Fitting a nanobody to a glutaredoxin

A glutamate sits on a helix of Halolactibacillus glutaredoxin, a negative charge among alanine, valine and isoleucine neighbors. This protein is our target, and the binder is a 119-residue nanobody. Every structure and outcome here is computed rather than measured.

Target sequence: MMRRGSELVLYTRPLCGDCQQAKAYLNDLNIAYKQKNVEDHQQVEAELVTITGSKIVPAFVFYKKGLFGNSKVTKTFIGFHTNKKVIDARLSDLKNN

Starting nanobody: QVQLVESGGGLVQAGGSLRLSCTASGRISDIDAMAWFRQAPGKEREFLATVRWGTGNTYYMDSVKGRFTISRDKGKNTVYLQMDSLKPEDTAVYYCTAIKLSRGFKFYWGQGTQVTVSS

Numbering runs sequentially along each chain, not by an antibody scheme. Each mutant makes two substitutions in the running best, initially the starting nanobody.

Problem: Glutamine goes in place of Ala33, which grazes target Thr50, and arginine in place of Phe105, which rests against target Glu47, Ile51 and Tyr63. True or false: this makes a weaker binder.

Solution: True, it is predicted to be far weaker. No reliable pose emerges to show which substitution is responsible.

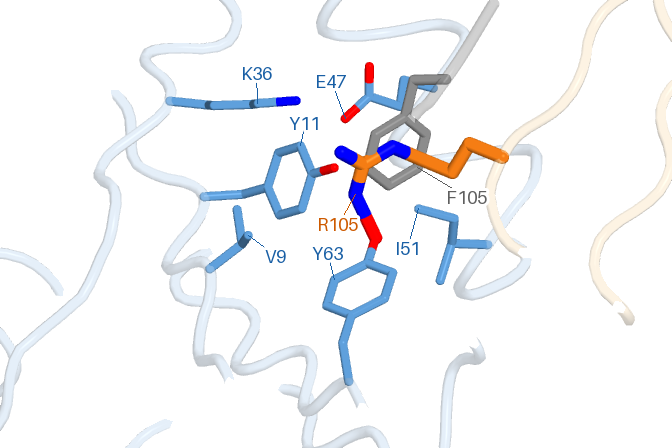
Arginine (orange) in place of Phe105 (gray), with target Glu47, Ile51 and Tyr63 (blue). Here and below, any dashes link polar atoms that lie close in one sampled model; the discussion ignores those that don't recur across predictions.

Problem: Nanobody Tyr59 touches target Val49, and Arg103 brushes target Gly69 and Asn70. Can I order glutamate and histidine in their respective places without worrying about losing binding?

Solution: No, predicted binding drops. The glutamate still meets Val49, while the histidine has no lasting partner. A charge may suit that nonpolar valine less than a ring does.

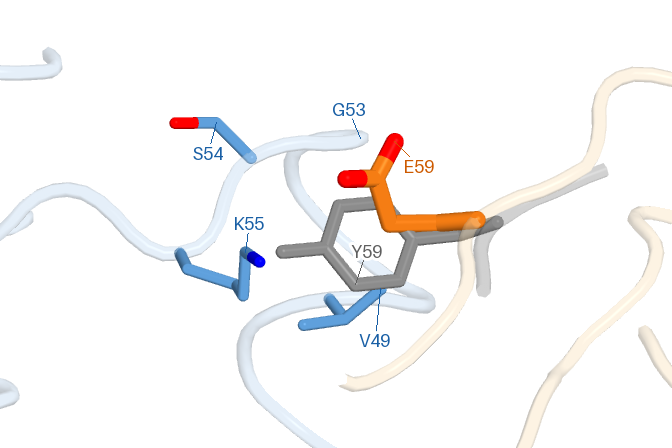
Glutamate in place of Tyr59, with target Val49 and Lys55.

Problem: Nanobody Ser102 grazes target Ser71, and Phe107 covers target Gln43, Ala46 and Glu47. If threonine in place of each were the only difference, would binding remain the same?

Solution: No, it is expected to decrease. Thr102 keeps the light touch, but Thr107 loses the helix, suggesting that the missing ring is the cost.

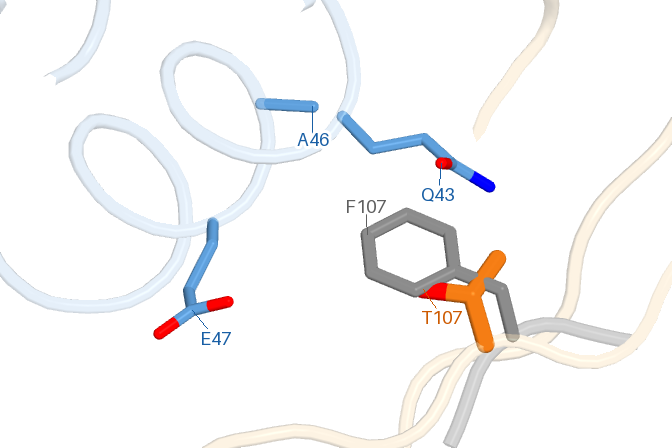
Threonine in place of Phe107, with target Gln43, Ala46 and Glu47.

Problem: Nanobody Arg52 hydrogen-bonds to the backbone of target Thr50, and Leu101 lies against target Thr50 and Ile51. Does lysine in place of each make the association less stable?

Solution: Yes, the modelled association is far less stable, with no dependable pose. Putting a charge against Ile51 is one possible cause.

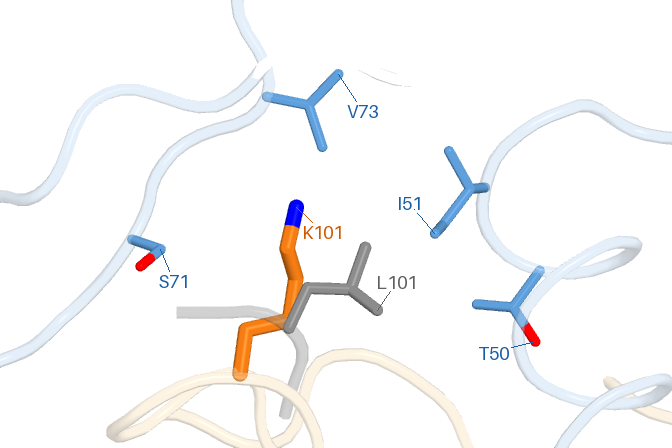
Lysine in place of Leu101, with target Thr50 and Ile51.

Problem: Is there any binding benefit from isoleucine in place of Leu101, beside target Thr50 and Ile51, and tyrosine in place of Phe107, on the target helix?

Solution: No predicted benefit, no harm, so the running best stays. Ile101 makes only light contacts, while Tyr107 meets target Glu47 and hydrogen-bonds to the backbone of target Gln43. Similar side-chain chemistry probably explains the tolerance.

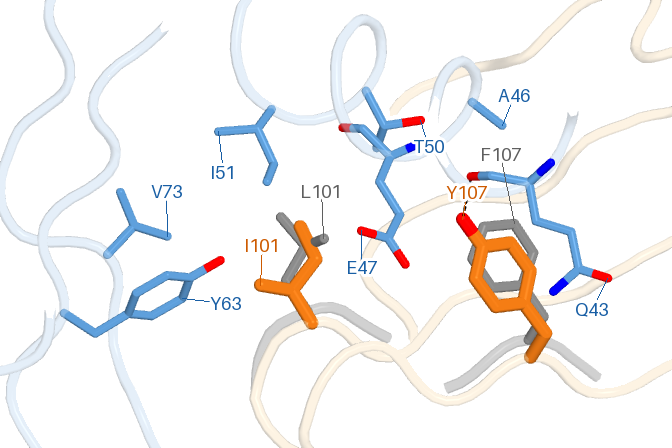
Isoleucine in place of Leu101 and tyrosine in place of Phe107, with target Gln43, Glu47 and Ile51.

Problem: Aspartate goes in place of Ala33, near target Thr50, and valine in place of Phe107, on the target helix. True or false: binding weakens.

Solution: True, predicted binding falls sharply, and the pose is uncertain. Valine may be too small to replace the ring, though the aspartate could also hurt.

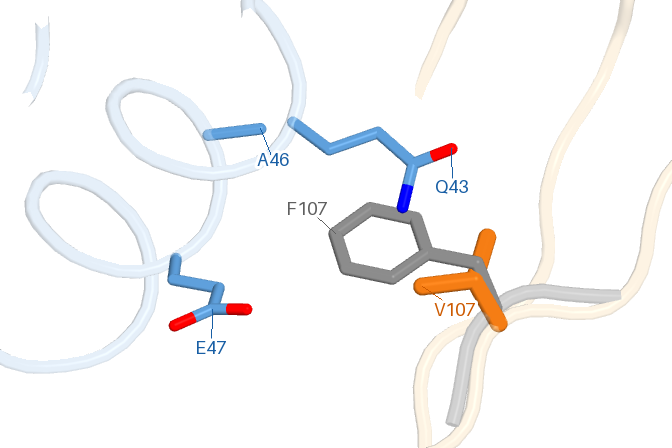
Valine in place of Phe107, with target Gln43, Ala46 and Glu47.

Problem: Can I safely order aspartate in place of Leu101, which touches target Thr50 and Ile51, and glutamate in place of Gly104, which has no regular partner?

Solution: No, binding is expected to drop steeply. There is no trustworthy pose, but a carboxylate seems a poor match for Ile51.

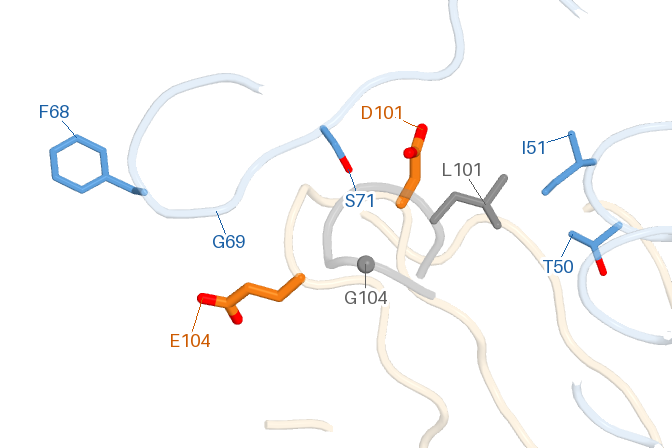
Aspartate in place of Leu101 and glutamate in place of Gly104, with target Thr50, Ile51 and Phe68.

Problem: Nanobody Gly54 makes no lasting contact, and Arg103 skims target Gly69 and Asn70. With aspartate in place of Gly54 and proline in place of Arg103, would binding remain the same?

Solution: No, predicted binding increases, and this becomes the running best. Pro103 nestles against target Glu7 and Tyr63, and backbone hydrogen bonds link Pro103 to target Lys36 and Ser102 to target Tyr63. Asp54 finds no partner, so proline shaping the CDR3 loop is the likelier explanation, though it is not tested alone.

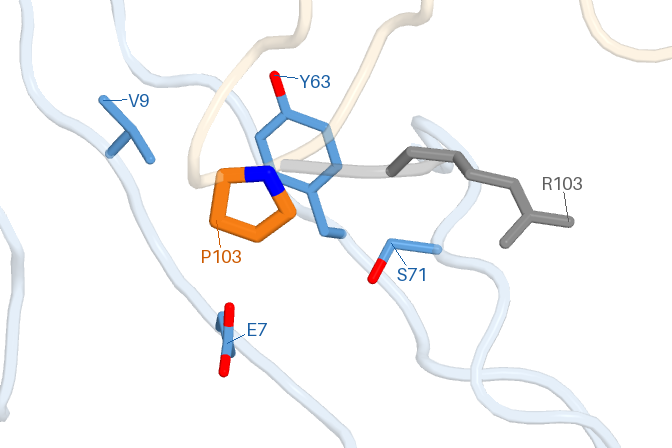
Proline in place of Arg103, with target Glu7, Val9 and Tyr63.

Problem: Does tyrosine in place of Leu101, now against target Ile51, with arginine in place of Phe107, on the target helix, destabilize the association?

Solution: Yes, computed stability falls greatly, leaving no credible pose. Tyrosine may be too bulky, or arginine too polar.

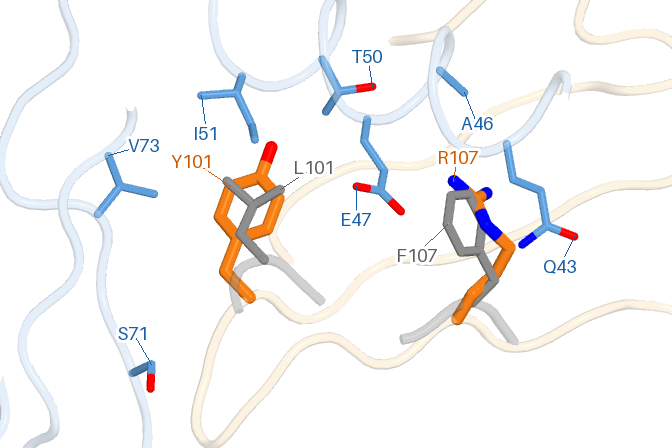
Tyrosine in place of Leu101 and arginine in place of Phe107, with target Ala46, Glu47 and Ile51.

Problem: Nanobody Gly104 grazes target Lys34 and Lys36, and Phe105 leans on target Glu47 and Ile51. Any benefit from aspartate in place of Gly104 and methionine in place of Phe105?

Solution: Yes, a predicted benefit, and both carry forward. Asp104 forms a salt bridge with Lys34, while Met105 keeps the Glu47 contact. The charge pair plausibly outweighs the lost packing against Ile51.

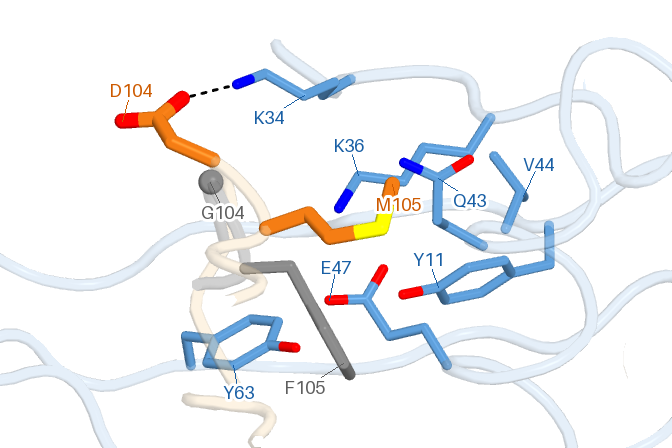
Aspartate in place of Gly104 and methionine in place of Phe105, with target Lys34, Lys36 and Glu47.

Problem: Leucine goes in place of Lys100, which brushes target Asn70, and asparagine in place of Pro103, which engages target Glu7, Lys36 and Tyr63. True or false: this mutant binds more weakly.

Solution: True, it is modelled as far weaker, without a reliable pose. Losing proline may loosen the loop, though the leucine could share the blame.

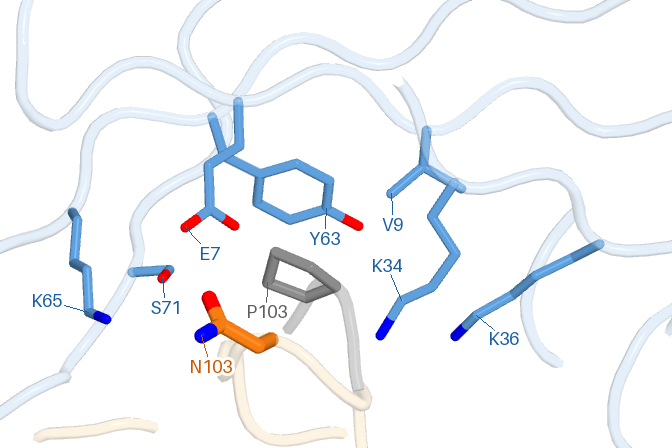
Asparagine in place of Pro103, with target Glu7, Lys36 and Tyr63.

Problem: Nanobody Asp104 pairs with target Lys34, and Phe107 lies on target Gln43 and Ala46. Can I order leucine and methionine in their respective places without losing binding?

Solution: No, predicted binding drops a long way. Leu104 only grazes Lys34, and Met107 keeps just Gln43. The lost salt bridge and lost ring probably both matter.

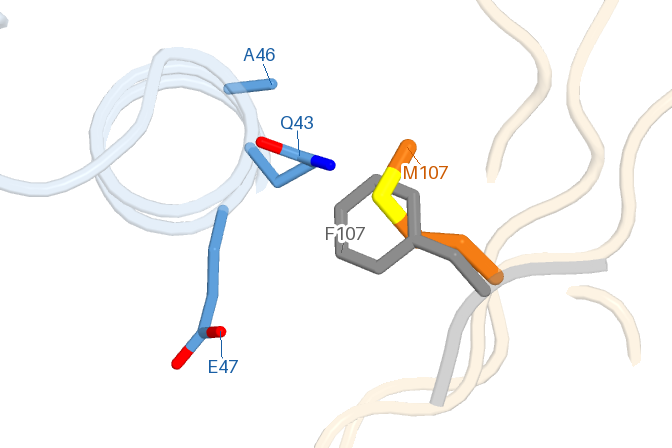
Methionine in place of Phe107, with target Gln43, Ala46 and Glu47.

Problem: Nanobody Tyr59 now touches target Val49, Gly53 and Lys55, and Ile99 skims target Thr50. With histidine in place of Tyr59 and leucine in place of Ile99, would binding remain the same?

Solution: Yes, it is predicted to stay about the same, and neither is kept. His59 retains Val49 and Gly53, and Leu99 settles against the target threonine. Another ring seems adequate at 59.

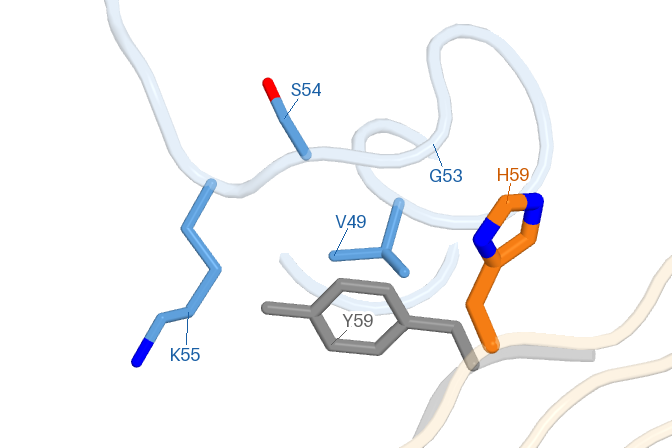
Histidine in place of Tyr59, with target Val49, Gly53 and Lys55.

Problem: Nanobody Leu101 rests on target Ile51, and Ser102 lightly touches target Lys36, Tyr63 and Ser71. Do methionine and leucine in their respective places make the association less stable?

Solution: Yes, far less stable in the model. Met101 still meets Ile51, while Leu102 contacts Ser71 and makes a backbone hydrogen bond to Tyr63. These contacts do not explain the loss.

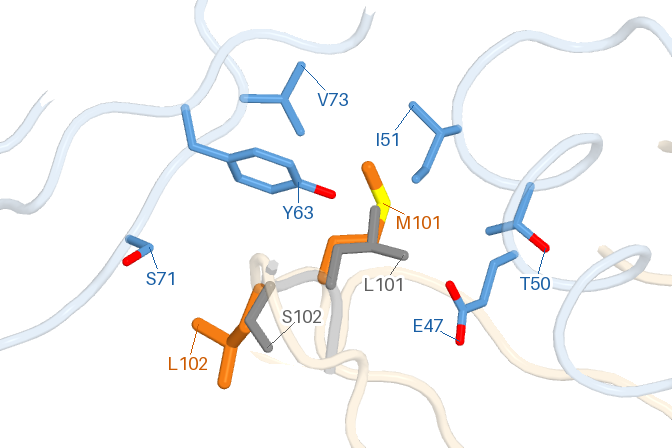
Methionine in place of Leu101 and leucine in place of Ser102, with target Ile51, Tyr63 and Ser71.

Problem: Any benefit from alanine in place of Ser102, near target Lys36, Tyr63 and Ser71, and tyrosine in place of Met105, against target Glu47?

Solution: None, the pair is a predicted liability. Ala102 stays in light contact, and Tyr105 keeps Glu47 while adding a hydrogen bond to Tyr63, so the contacts offer no clear cause.

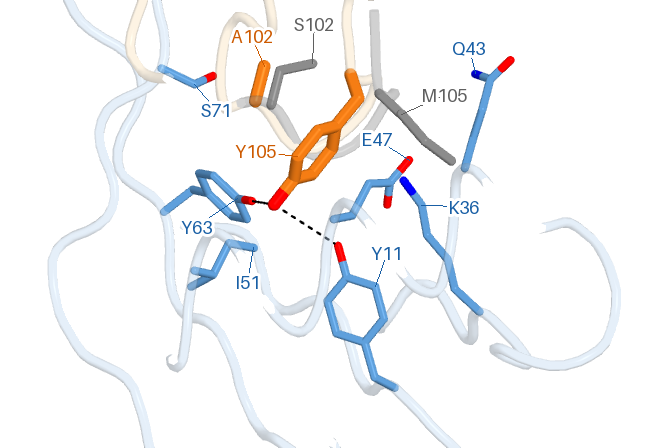
Alanine in place of Ser102 and tyrosine in place of Met105, with target Glu47, Tyr63 and Ser71.

Problem: Asparagine goes in place of Leu101, on target Ile51, and alanine in place of Ser102, near target Tyr63 and Ser71. True or false: binding weakens.

Solution: True, computed binding is much weaker. Asn101 leaves Ile51 and only brushes target Tyr63, Ser71 and Val73. Lost hydrophobic packing is a likely reason.

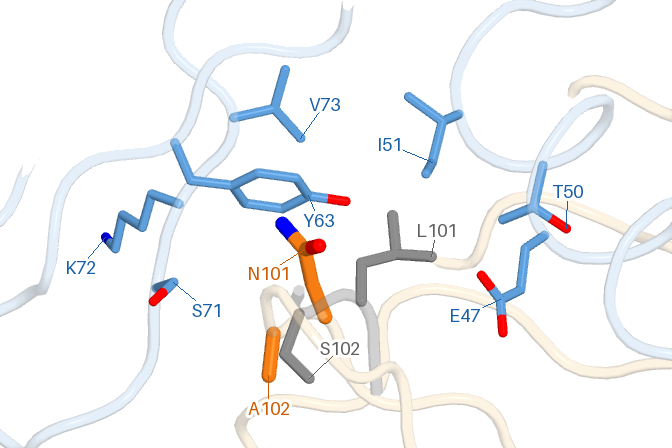
Asparagine in place of Leu101 and alanine in place of Ser102, with target Ile51, Tyr63 and Ser71.

Problem: Nanobody Ile28 has no consistent contact, and Met105 lies against target Glu47. Can I order threonine in place of each without losing binding?

Solution: Yes, binding is predicted to improve, and both are kept. Thr105 touches Glu47 and hydrogen-bonds to it, while Thr28 remains unpartnered. A hydroxyl suits a carboxylate, which may explain the gain, though neither substitution is isolated.

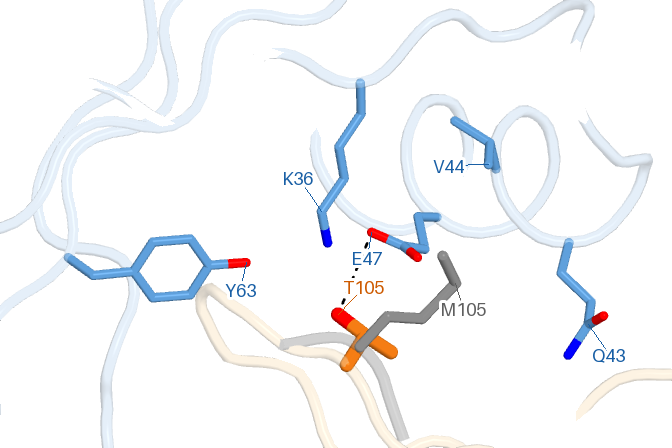
Threonine in place of Met105, with target Lys36, Glu47 and Tyr63.

That mutant is the overall best, carrying Thr28, Asp54, Pro103, Asp104 and Thr105. Its interface is confidently modelled, and its predicted binding is far better than the starting nanobody's.

Final nanobody: QVQLVESGGGLVQAGGSLRLSCTASGRTSDIDAMAWFRQAPGKEREFLATVRWDTGNTYYMDSVKGRFTISRDKGKNTVYLQMDSLKPEDTAVYYCTAIKLSPDTKFYWGQGTQVTVSS

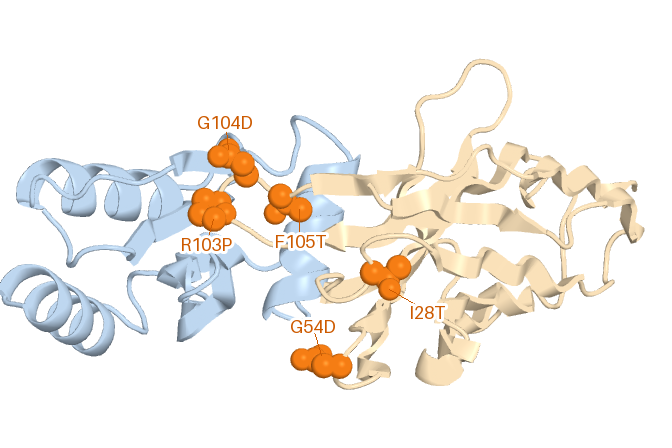
The final complex, with the target pale blue, the nanobody pale orange and substituted side chains as orange spheres.

What does this target want? The predictions favor aromatic and nonpolar cover for its helix from Gln42 to Ile51. Nanobody Phe37, Phe47 and Trp109, never varied here, supply part of it. The rest comes mainly from a ring at 59 against target Val49, leucine or isoleucine at 101 beside target Ile51, and phenylalanine or tyrosine at 107.

Elsewhere in CDR3, they favor proline at 103 against target Glu7 and Tyr63, aspartate at 104 for target Lys34, and a small hydrogen-bond donor at 105 for target Glu47. They disfavor charged, polar or bulky replacements at 101, losing the ring at 107, and giving up the proline or the salt bridge. Because the substitutions come in pairs, each single-position preference remains an inference.